Mutating an antibody Fv against a KTSC domain-containing protein

Target, a KTSC domain-containing protein from Burkholderiaceae: MQPYRNVAGNSGVTAFEILRDGIRVRFADGRTYLYTYRESGRTHVEQMKQRARAGRGLSSYISQTHVPYADKTDRRHD

Starting antibody: VH: QVQLQQSGAELSKPGASVKMSCKASGYSFTYYAMHWIKQRPGQGLEWIGYIDPEVGYTEYNQNFKDKATLTADKSSSTAYMELSSLTSEDSAVYYCARLLNLWSYWGQGTTLTVSS VL: DIQLTQSPSSLAVSAGDNVTMSCKSSQSLLLFPFPKDLLAWYQQKPGQSPKLLIYWASTRASGVPDRFTGSGSGTDFTLTISRVQVEDLAIYYCHQRYSGETFGGGTKLEIK

Predicted complex (target, then binder):
Amino acid sequence: MQPYRNVAGNSGVTAFEILRDGIRVRFADGRTYLYTYRESGRTHVEQMKQRARAGRGLSSYISQTHVPYADKTDRRHD
Amino acid sequence: QVQLQQSGAELSKPGASVKMSCKASGYSFTYYAMHWIKQRPGQGLEWIGYIDPEVGYTEYNQNFKDKATLTADKSSSTAYMELSSLTSEDSAVYYCARLLNLWSYWGQGTTLTVSS
Amino acid sequence: DIQLTQSPSSLAVSAGDNVTMSCKSSQSLLLFPFPKDLLAWYQQKPGQSPKLLIYWASTRASGVPDRFTGSGSGTDFTLTISRVQVEDLAIYYCHQRYSGETFGGGTKLEIK
Repeated sequence: MQPYRNVAGNSGVTAFEILRDGIRVRFADGRTYLYTYRESGRTHVEQMKQRARAGRGLSSYISQTHVPYADKTDRRHD
Repeated sequence: QVQLQQSGAELSKPGASVKMSCKASGYSFTYYAMHWIKQRPGQGLEWIGYIDPEVGYTEYNQNFKDKATLTADKSSSTAYMELSSLTSEDSAVYYCARLLNLWSYWGQGTTLTVSS
Repeated sequence: DIQLTQSPSSLAVSAGDNVTMSCKSSQSLLLFPFPKDLLAWYQQKPGQSPKLLIYWASTRASGVPDRFTGSGSGTDFTLTISRVQVEDLAIYYCHQRYSGETFGGGTKLEIK
């Protein structure tokens, strides 16, 4: 995964991975969510990729649009 | 040892413009946004906006879109805020700040007095 | 357009008292799927810049004494200061980062 810039400084996202048909997003608690064209929709996935590359607005997009995820992984412990 | 050193106090007349500075040290200036915050005497804090120094992207509080202009100079690690068409309502302390989830770093503030 | 309403606007207590202050948001500040509220508390002592005390509603920033406790979720948030000390004289602001940046009007704490 590559680091998320978090330009404004307010995001809980720490890293992301661009996939052909999706995007994987890691949050500050260590959990990772997979968003795919099939489960999340192509429009949402592409909007998320743009925000991930820009380093701003990704967390707010997910939260405000209620993007469904395809899968999530185990929580990292602090 | 992150430090944000702001320029000195300003005394201005109504209708003028003023440009104040915020020099950053102790971190990679272009990697993080610089936020600006206004505090009128005896009043609370009001967010003005931020600039992404890497690309010059800005976001503003709607109340400040016609008042404030944020810029940055990468080579000097300095952020700037210009306030135009000054009125007595612009008399305040202005802070620059690097706001993160886990930490915040604030400049010492620049006092602007607008008097006739 | 998120508004934060703090109460009370001021209070005066004796050293050693416990105090509680409120911050109410016009909208939920809870993120999904990362369930943290984007609400912070700042302390501003006389003549000083604001200092971060609490982020994500209840997490203390580094170096902040454990007598400062943040609680609440969604729209209703509370800052509690146990066994208030003289150096706690300050104005306390809540701050939201969910959509834009908004500060509450502040609660001024005075020590009798």

The site includes the target's loop from Arg5 to Gly12, a patch around Phe27 and Tyr33, and a helix carrying Ile62 and Ser63. The heavy chain lies along the loop, while the light chain reaches all three. Numbering is sequential along each chain.

All structures and outcomes here are computed, and none comes from an assay. Each step mutates the parent, the best design so far, and is compared with it.

Q: What does light-chain Phe34Leu do in CDR-L1?

A: It is predicted to weaken binding, so the parent stays. The phenylalanine lies against target Gly12, Phe27, Ala28 and Asp29. Leucine keeps only Phe27 of these, and gains a backbone hydrogen bond to target Arg31. A flat ring probably covers this patch better.

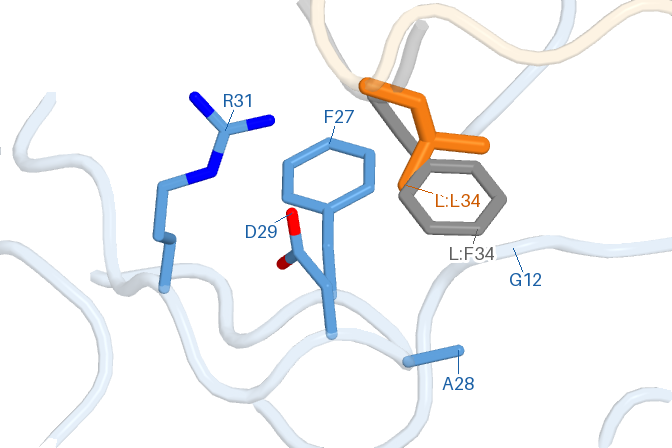
Light-chain Phe34Leu near target Gly12, Phe27, Ala28 and Asp29, with the old side chain gray, the new one orange and target residues blue. Throughout, dashed lines are the polar contacts of just the one model drawn; the text goes by what most predictions agree on, which may be fewer bonds.

Q: How do heavy-chain Tyr31Asp and light-chain Pro35Tyr fare together?

A: The pair is predicted to weaken binding and is dropped. Heavy-chain Tyr31 packs against target Arg5 and hydrogen-bonds to it through its backbone. Aspartate hardly reaches Arg5, despite its complementary charge. Light-chain position 35 only grazes target Arg31 either way.

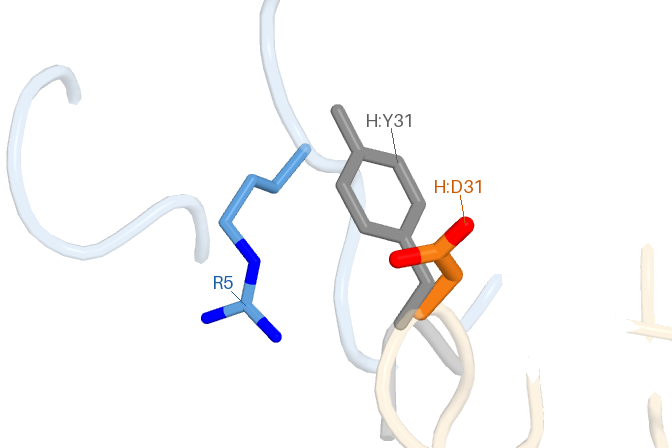
Heavy-chain Tyr31Asp beside target Arg5.

Q: What about heavy-chain Leu100Arg with Trp103Thr, both in CDR-H3?

A: They are predicted to strengthen binding, and this design becomes the parent. Leucine only brushes target Gly9, whereas arginine packs against Asn6 and Gly9 and hydrogen-bonds to the Asn6 backbone. Its long side chain ends in donors suited to backbone carbonyls. Neither residue at heavy-chain 103 makes lasting target contact.

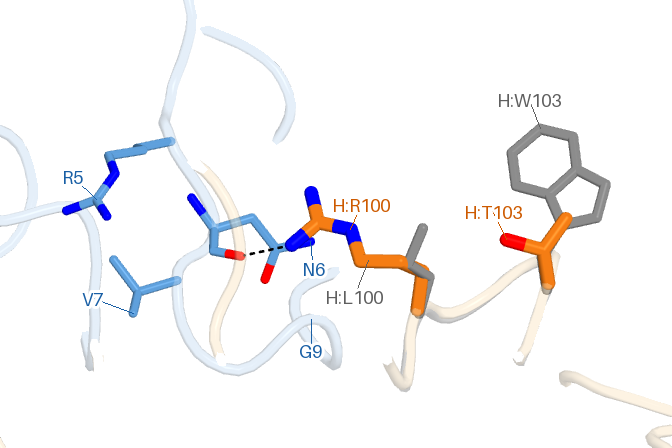
Heavy-chain Leu100Arg and Trp103Thr, with target Arg5, Asn6, Val7 and Gly9.

Q: What happens with heavy-chain Arg100Leu, leaving Thr103 in place?

A: The reversal is predicted to weaken binding. The hydrogen bond and packing at target Asn6 vanish, leaving a faint touch on Gly9. This step isolates the arginine as a contributor, and it stays.

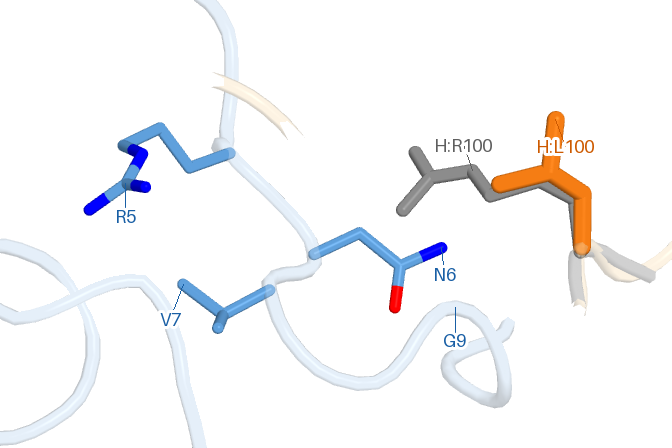
Heavy-chain Arg100Leu near target Asn6 and Gly9.

Q: How does heavy-chain Arg100Glu do alongside light-chain Phe34Leu?

A: The combination is predicted to weaken binding sharply and is discarded. Glutamate cannot donate arginine's hydrogen bond and scarcely meets target Gly9, while leucine again gives up target Gly12, Ala28 and Asp29. A new salt bridge from heavy-chain Asp52 to target Arg56 apparently cannot compensate.

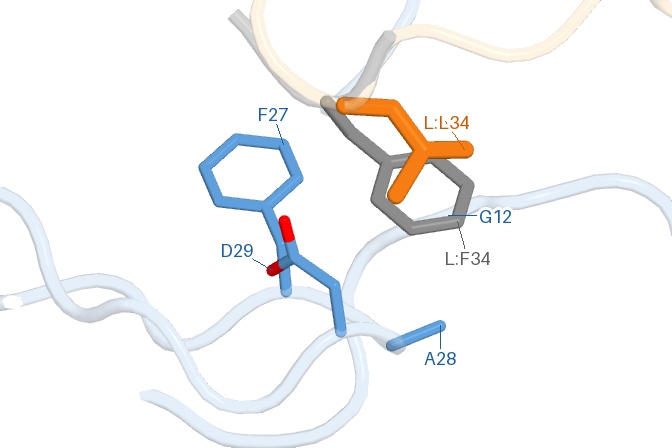
Light-chain Phe34Leu with target Gly12, Phe27, Ala28 and Asp29.

Q: What follows from heavy-chain Ala33Val and Arg100Tyr?

A: They are predicted to weaken binding greatly, and the parent stands. No reliable bound arrangement emerges, so the new contacts are unknown. In the parent, heavy-chain Ala33 packs on target Val7 and pairs with it backbone to backbone. A branched valine might crowd that pairing, but it is not tested alone.

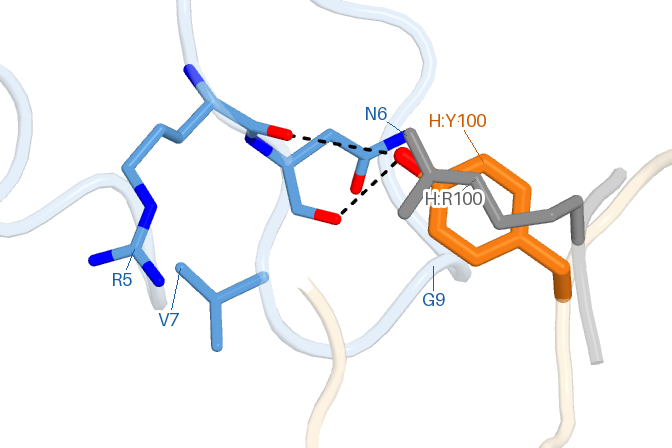
Heavy-chain Arg100Tyr with target Arg5, Asn6, Val7 and Gly9.

Q: What is the effect of light-chain Phe32Tyr in CDR-L1?

A: It is predicted to strengthen binding and is carried forward. The backbone hydrogen bond to target Ser63 remains, and the ring now packs against target Ile62 and His66. The added hydroxyl may help settle the ring at this partly polar end of the helix.

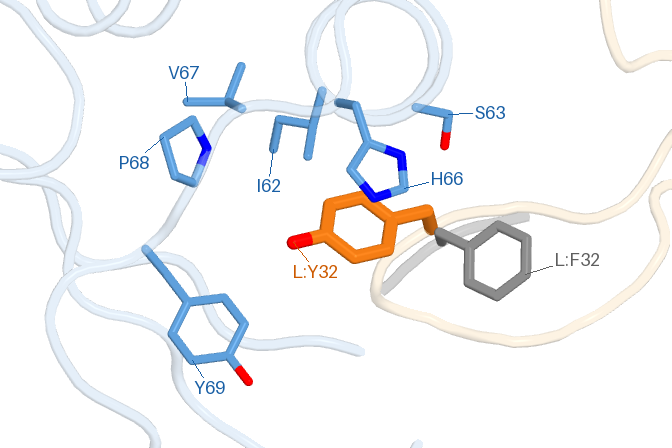
Light-chain Phe32Tyr near target Ile62, Ser63 and His66.

Q: And light-chain Tyr98Ser in CDR-L3?

A: This mutation is predicted to strengthen binding, and it joins the parent. Tyrosine packs against target Ser63 and Gln64, whereas serine has no stable contact. Meanwhile, light-chain Leu31 gains packing on target Ser63, and light-chain Pro35 on target Asp29. Removing bulk may let CDR-L1 sit closer, though the contacts only partly explain the result.

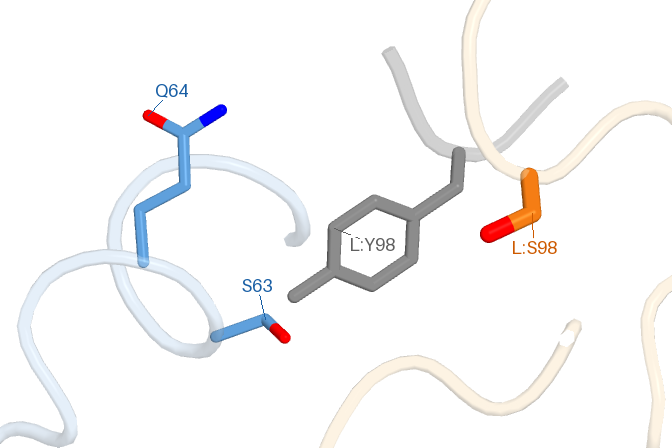
Light-chain Tyr98Ser beside target Ser63 and Gln64.

Q: How does heavy-chain Arg100Tyr fare with light-chain Pro35Gly?

A: Together they are predicted to weaken binding, so neither is kept. Tyrosine still packs on target Asn6 and Gly9, but lacks the hydrogen bonds that arginine now makes to the Arg5 and Asn6 backbone. Glycine loses proline's contact with target Asp29 and may loosen CDR-L1.

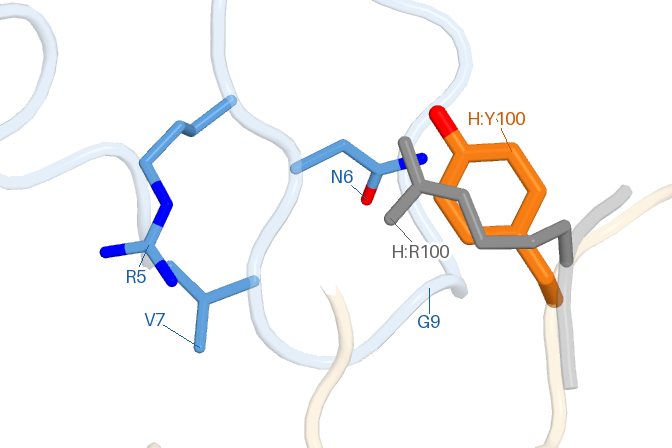
Heavy-chain Arg100Tyr near target Arg5, Asn6 and Gly9.

Q: What comes of heavy-chain Asn101Asp plus light-chain Tyr32Arg?

A: These are predicted to weaken binding substantially and are set aside. Aspartate keeps asparagine's contacts with target Gly9 and Asn10 but loses the hydrogen bond to the Ser11 backbone, probably for want of an amide donor. Arginine only skims target Ile62 and Ser63, and tyrosine's packing on His66 is gone.

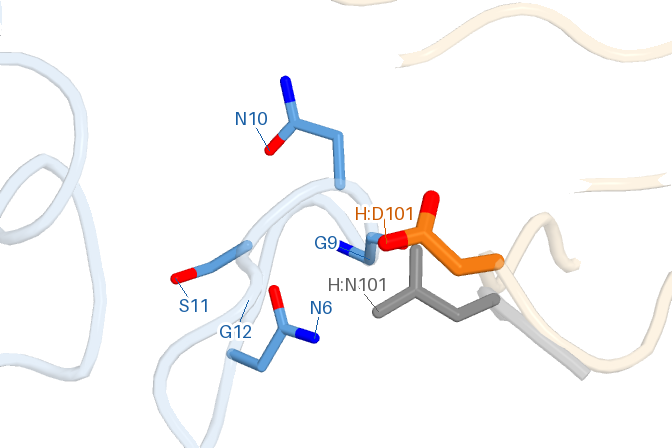
Heavy-chain Asn101Asp with target Gly9, Asn10 and Ser11.

Q: What do light-chain Tyr32Phe and Pro35Val do?

A: The two are predicted to weaken binding, leaving the parent unchanged. Phenylalanine retains the backbone hydrogen bond to target Ser63 but not the packing on Ile62 and His66, mirroring the earlier step at this position. Valine also loses proline's contact with target Asp29, so either mutation could contribute.

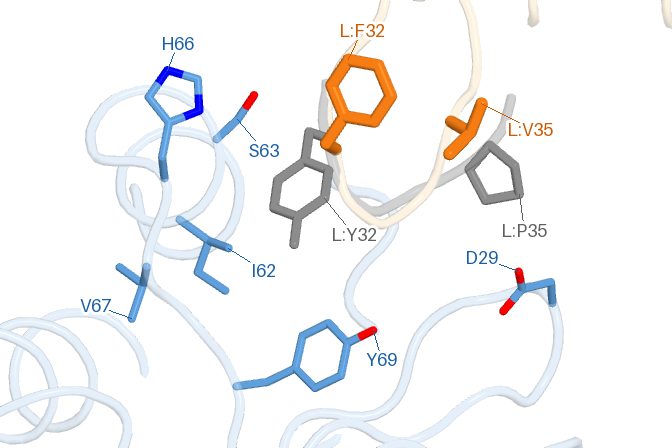
Light-chain Tyr32Phe and Pro35Val with target Asp29, Ile62, Ser63 and His66.

Q: How does heavy-chain Asn101Leu fare alone?

A: It is predicted to weaken binding and is not adopted. Leucine preserves the backbone pairing with target Gly9 and packs on Asn10 and Ser11, but its side chain cannot hydrogen-bond to Ser11. Light-chain Arg97 also loses its backbone hydrogen bond to target Asn10. As with aspartate, similar size seems no substitute for the amide.

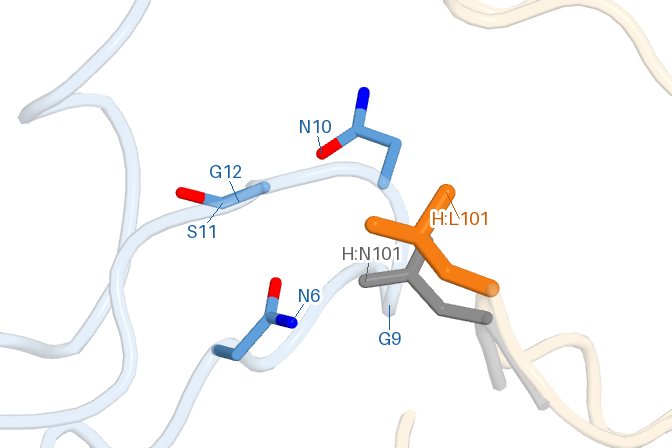
Heavy-chain Asn101Leu near target Gly9, Asn10 and Ser11.

Q: What about heavy-chain Asp52Tyr and Tyr57Ala in CDR-H2?

A: They are predicted to weaken binding markedly, and the parent remains. Tyrosine at 52 hydrogen-bonds to target Arg5 and packs on it and Val7, but the salt bridge is lost. So are the backbone hydrogen bonds from heavy-chain Thr30 and Tyr31 to Arg5, suggesting that aspartate holds this arginine in place. Alanine gives up the packing on target Arg56, which gains a salt bridge with heavy-chain Glu59.

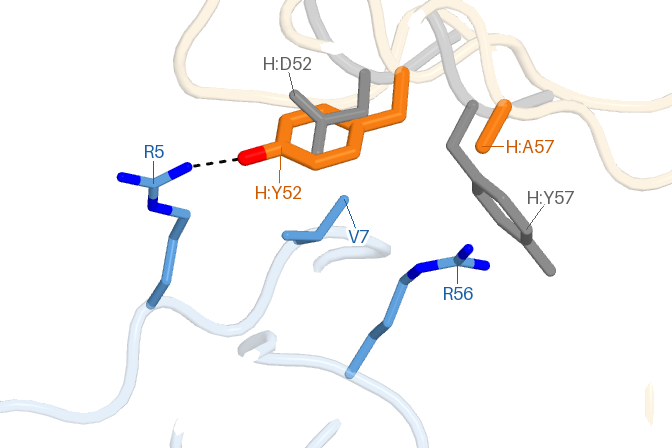
Heavy-chain Asp52Tyr and Tyr57Ala with target Arg5, Val7 and Arg56.

Q: What results from heavy-chain Tyr50Phe with light-chain Leu31Asp?

A: The pair is predicted to weaken binding by a wide margin and is dropped. Phenylalanine packs on target Ala8 as tyrosine does. Aspartate trades leucine's packing on target Ser63 for glancing contacts, and light-chain Pro35 leaves target Asp29. A charge may sit poorly here, though the missing hydroxyl could also matter.

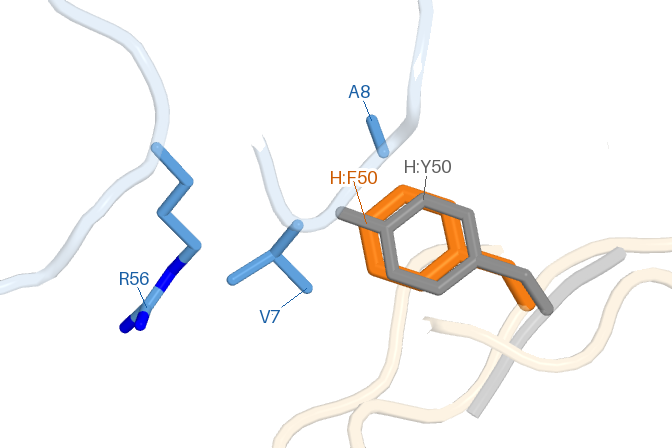
Heavy-chain Tyr50Phe near target Val7, Ala8 and Arg56.

Q: How do heavy-chain Arg100Asp and light-chain Pro33Lys fare?

A: They are predicted to weaken binding severely, so neither stays. Aspartate is short and lacks arginine's donors for the target's Arg5 and Asn6 backbone. Proline nestles among target Phe27, Tyr33 and Ile62; lysine keeps Tyr33 and reaches Tyr69 but abandons the other two. Light-chain Leu31 and Tyr32 also lose packing on the helix, suggesting a shifted CDR-L1.

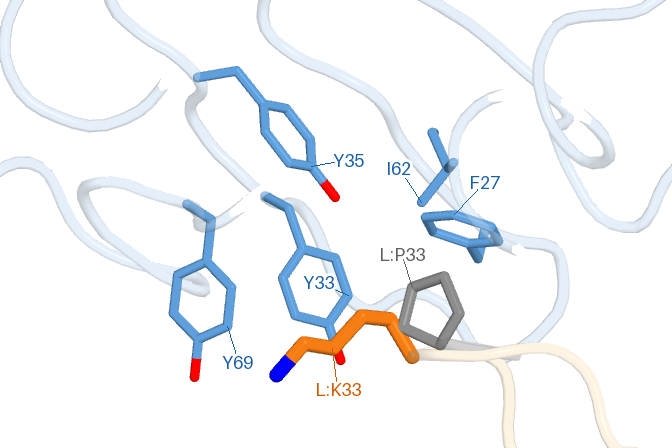
Light-chain Pro33Lys with target Phe27, Tyr33, Ile62 and Tyr69.

Q: What does light-chain Leu31Trp do?

A: It is predicted to weaken binding, and leucine stays. Tryptophan extends the packing from target Ser63 to Ser59 and Ser60, but light-chain Phe34 and Pro35 both lose target Asp29. The bulky ring may gain helix contact by displacing the rest of CDR-L1.

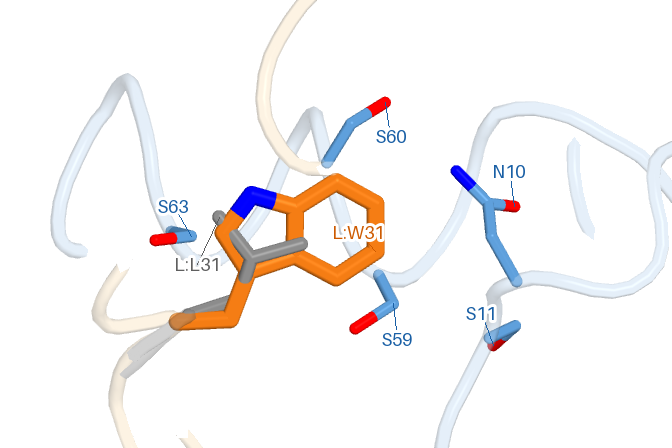
Light-chain Leu31Trp beside target Ser59, Ser60 and Ser63.

Q: And light-chain Phe34Ile?

A: This is predicted to weaken binding greatly and is not kept. Isoleucine holds target Phe27 and Asp29 but loses Gly12 and Ala28. Light-chain Leu31 and Pro35 lose their packing too. Like leucine, it seems unable to replace the ring's broad face.

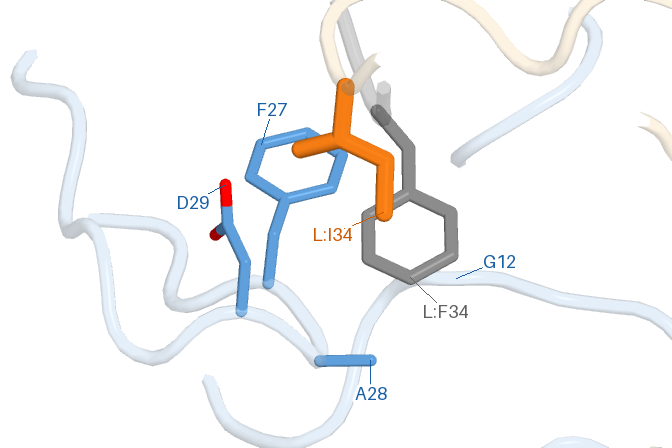
Light-chain Phe34Ile with target Gly12, Phe27, Ala28 and Asp29.

The best design carries heavy-chain Leu100Arg and Trp103Thr with light-chain Phe32Tyr and Tyr98Ser. It is predicted to bind much more strongly than the start, with a confidently modelled interface.

Final antibody: VH: QVQLQQSGAELSKPGASVKMSCKASGYSFTYYAMHWIKQRPGQGLEWIGYIDPEVGYTEYNQNFKDKATLTADKSSSTAYMELSSLTSEDSAVYYCARLRNLTSYWGQGTTLTVSS VL: DIQLTQSPSSLAVSAGDNVTMSCKSSQSLLLYPFPKDLLAWYQQKPGQSPKLLIYWASTRASGVPDRFTGSGSGTDFTLTISRVQVEDLAIYYCHQRSSGETFGGGTKLEIK

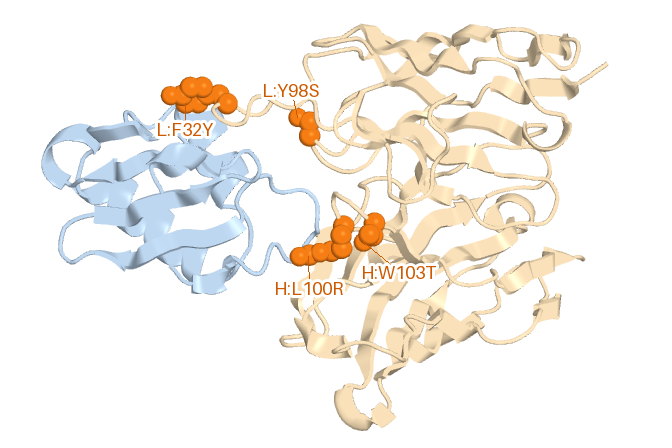
The final complex, with the target pale blue, the antibody pale orange and side chains that differ from the start as orange spheres.

Along the target's Arg5 to Ser11 loop, the predictions favor hydrogen-bond donors that reach the backbone: arginine at heavy-chain 100 and asparagine at heavy-chain 101. They also favor keeping heavy-chain Asp52 and Tyr31 around target Arg5, and a small heavy-chain Ala33 against target Val7, although these are only changed in pairs.

On the light chain, the predictions favor phenylalanine at 34 over the target's Phe27 patch, tyrosine at 32 against target Ile62 and His66, a medium-sized leucine at 31 and a small serine at 98. Paired steps also support keeping light-chain Pro33 and Pro35. They argue against acidic or aliphatic residues at heavy-chain 100 and 101, new charges at light-chain 31 to 33, aliphatic replacements for light-chain Phe34, and bulk that adds contacts at its neighbors' expense.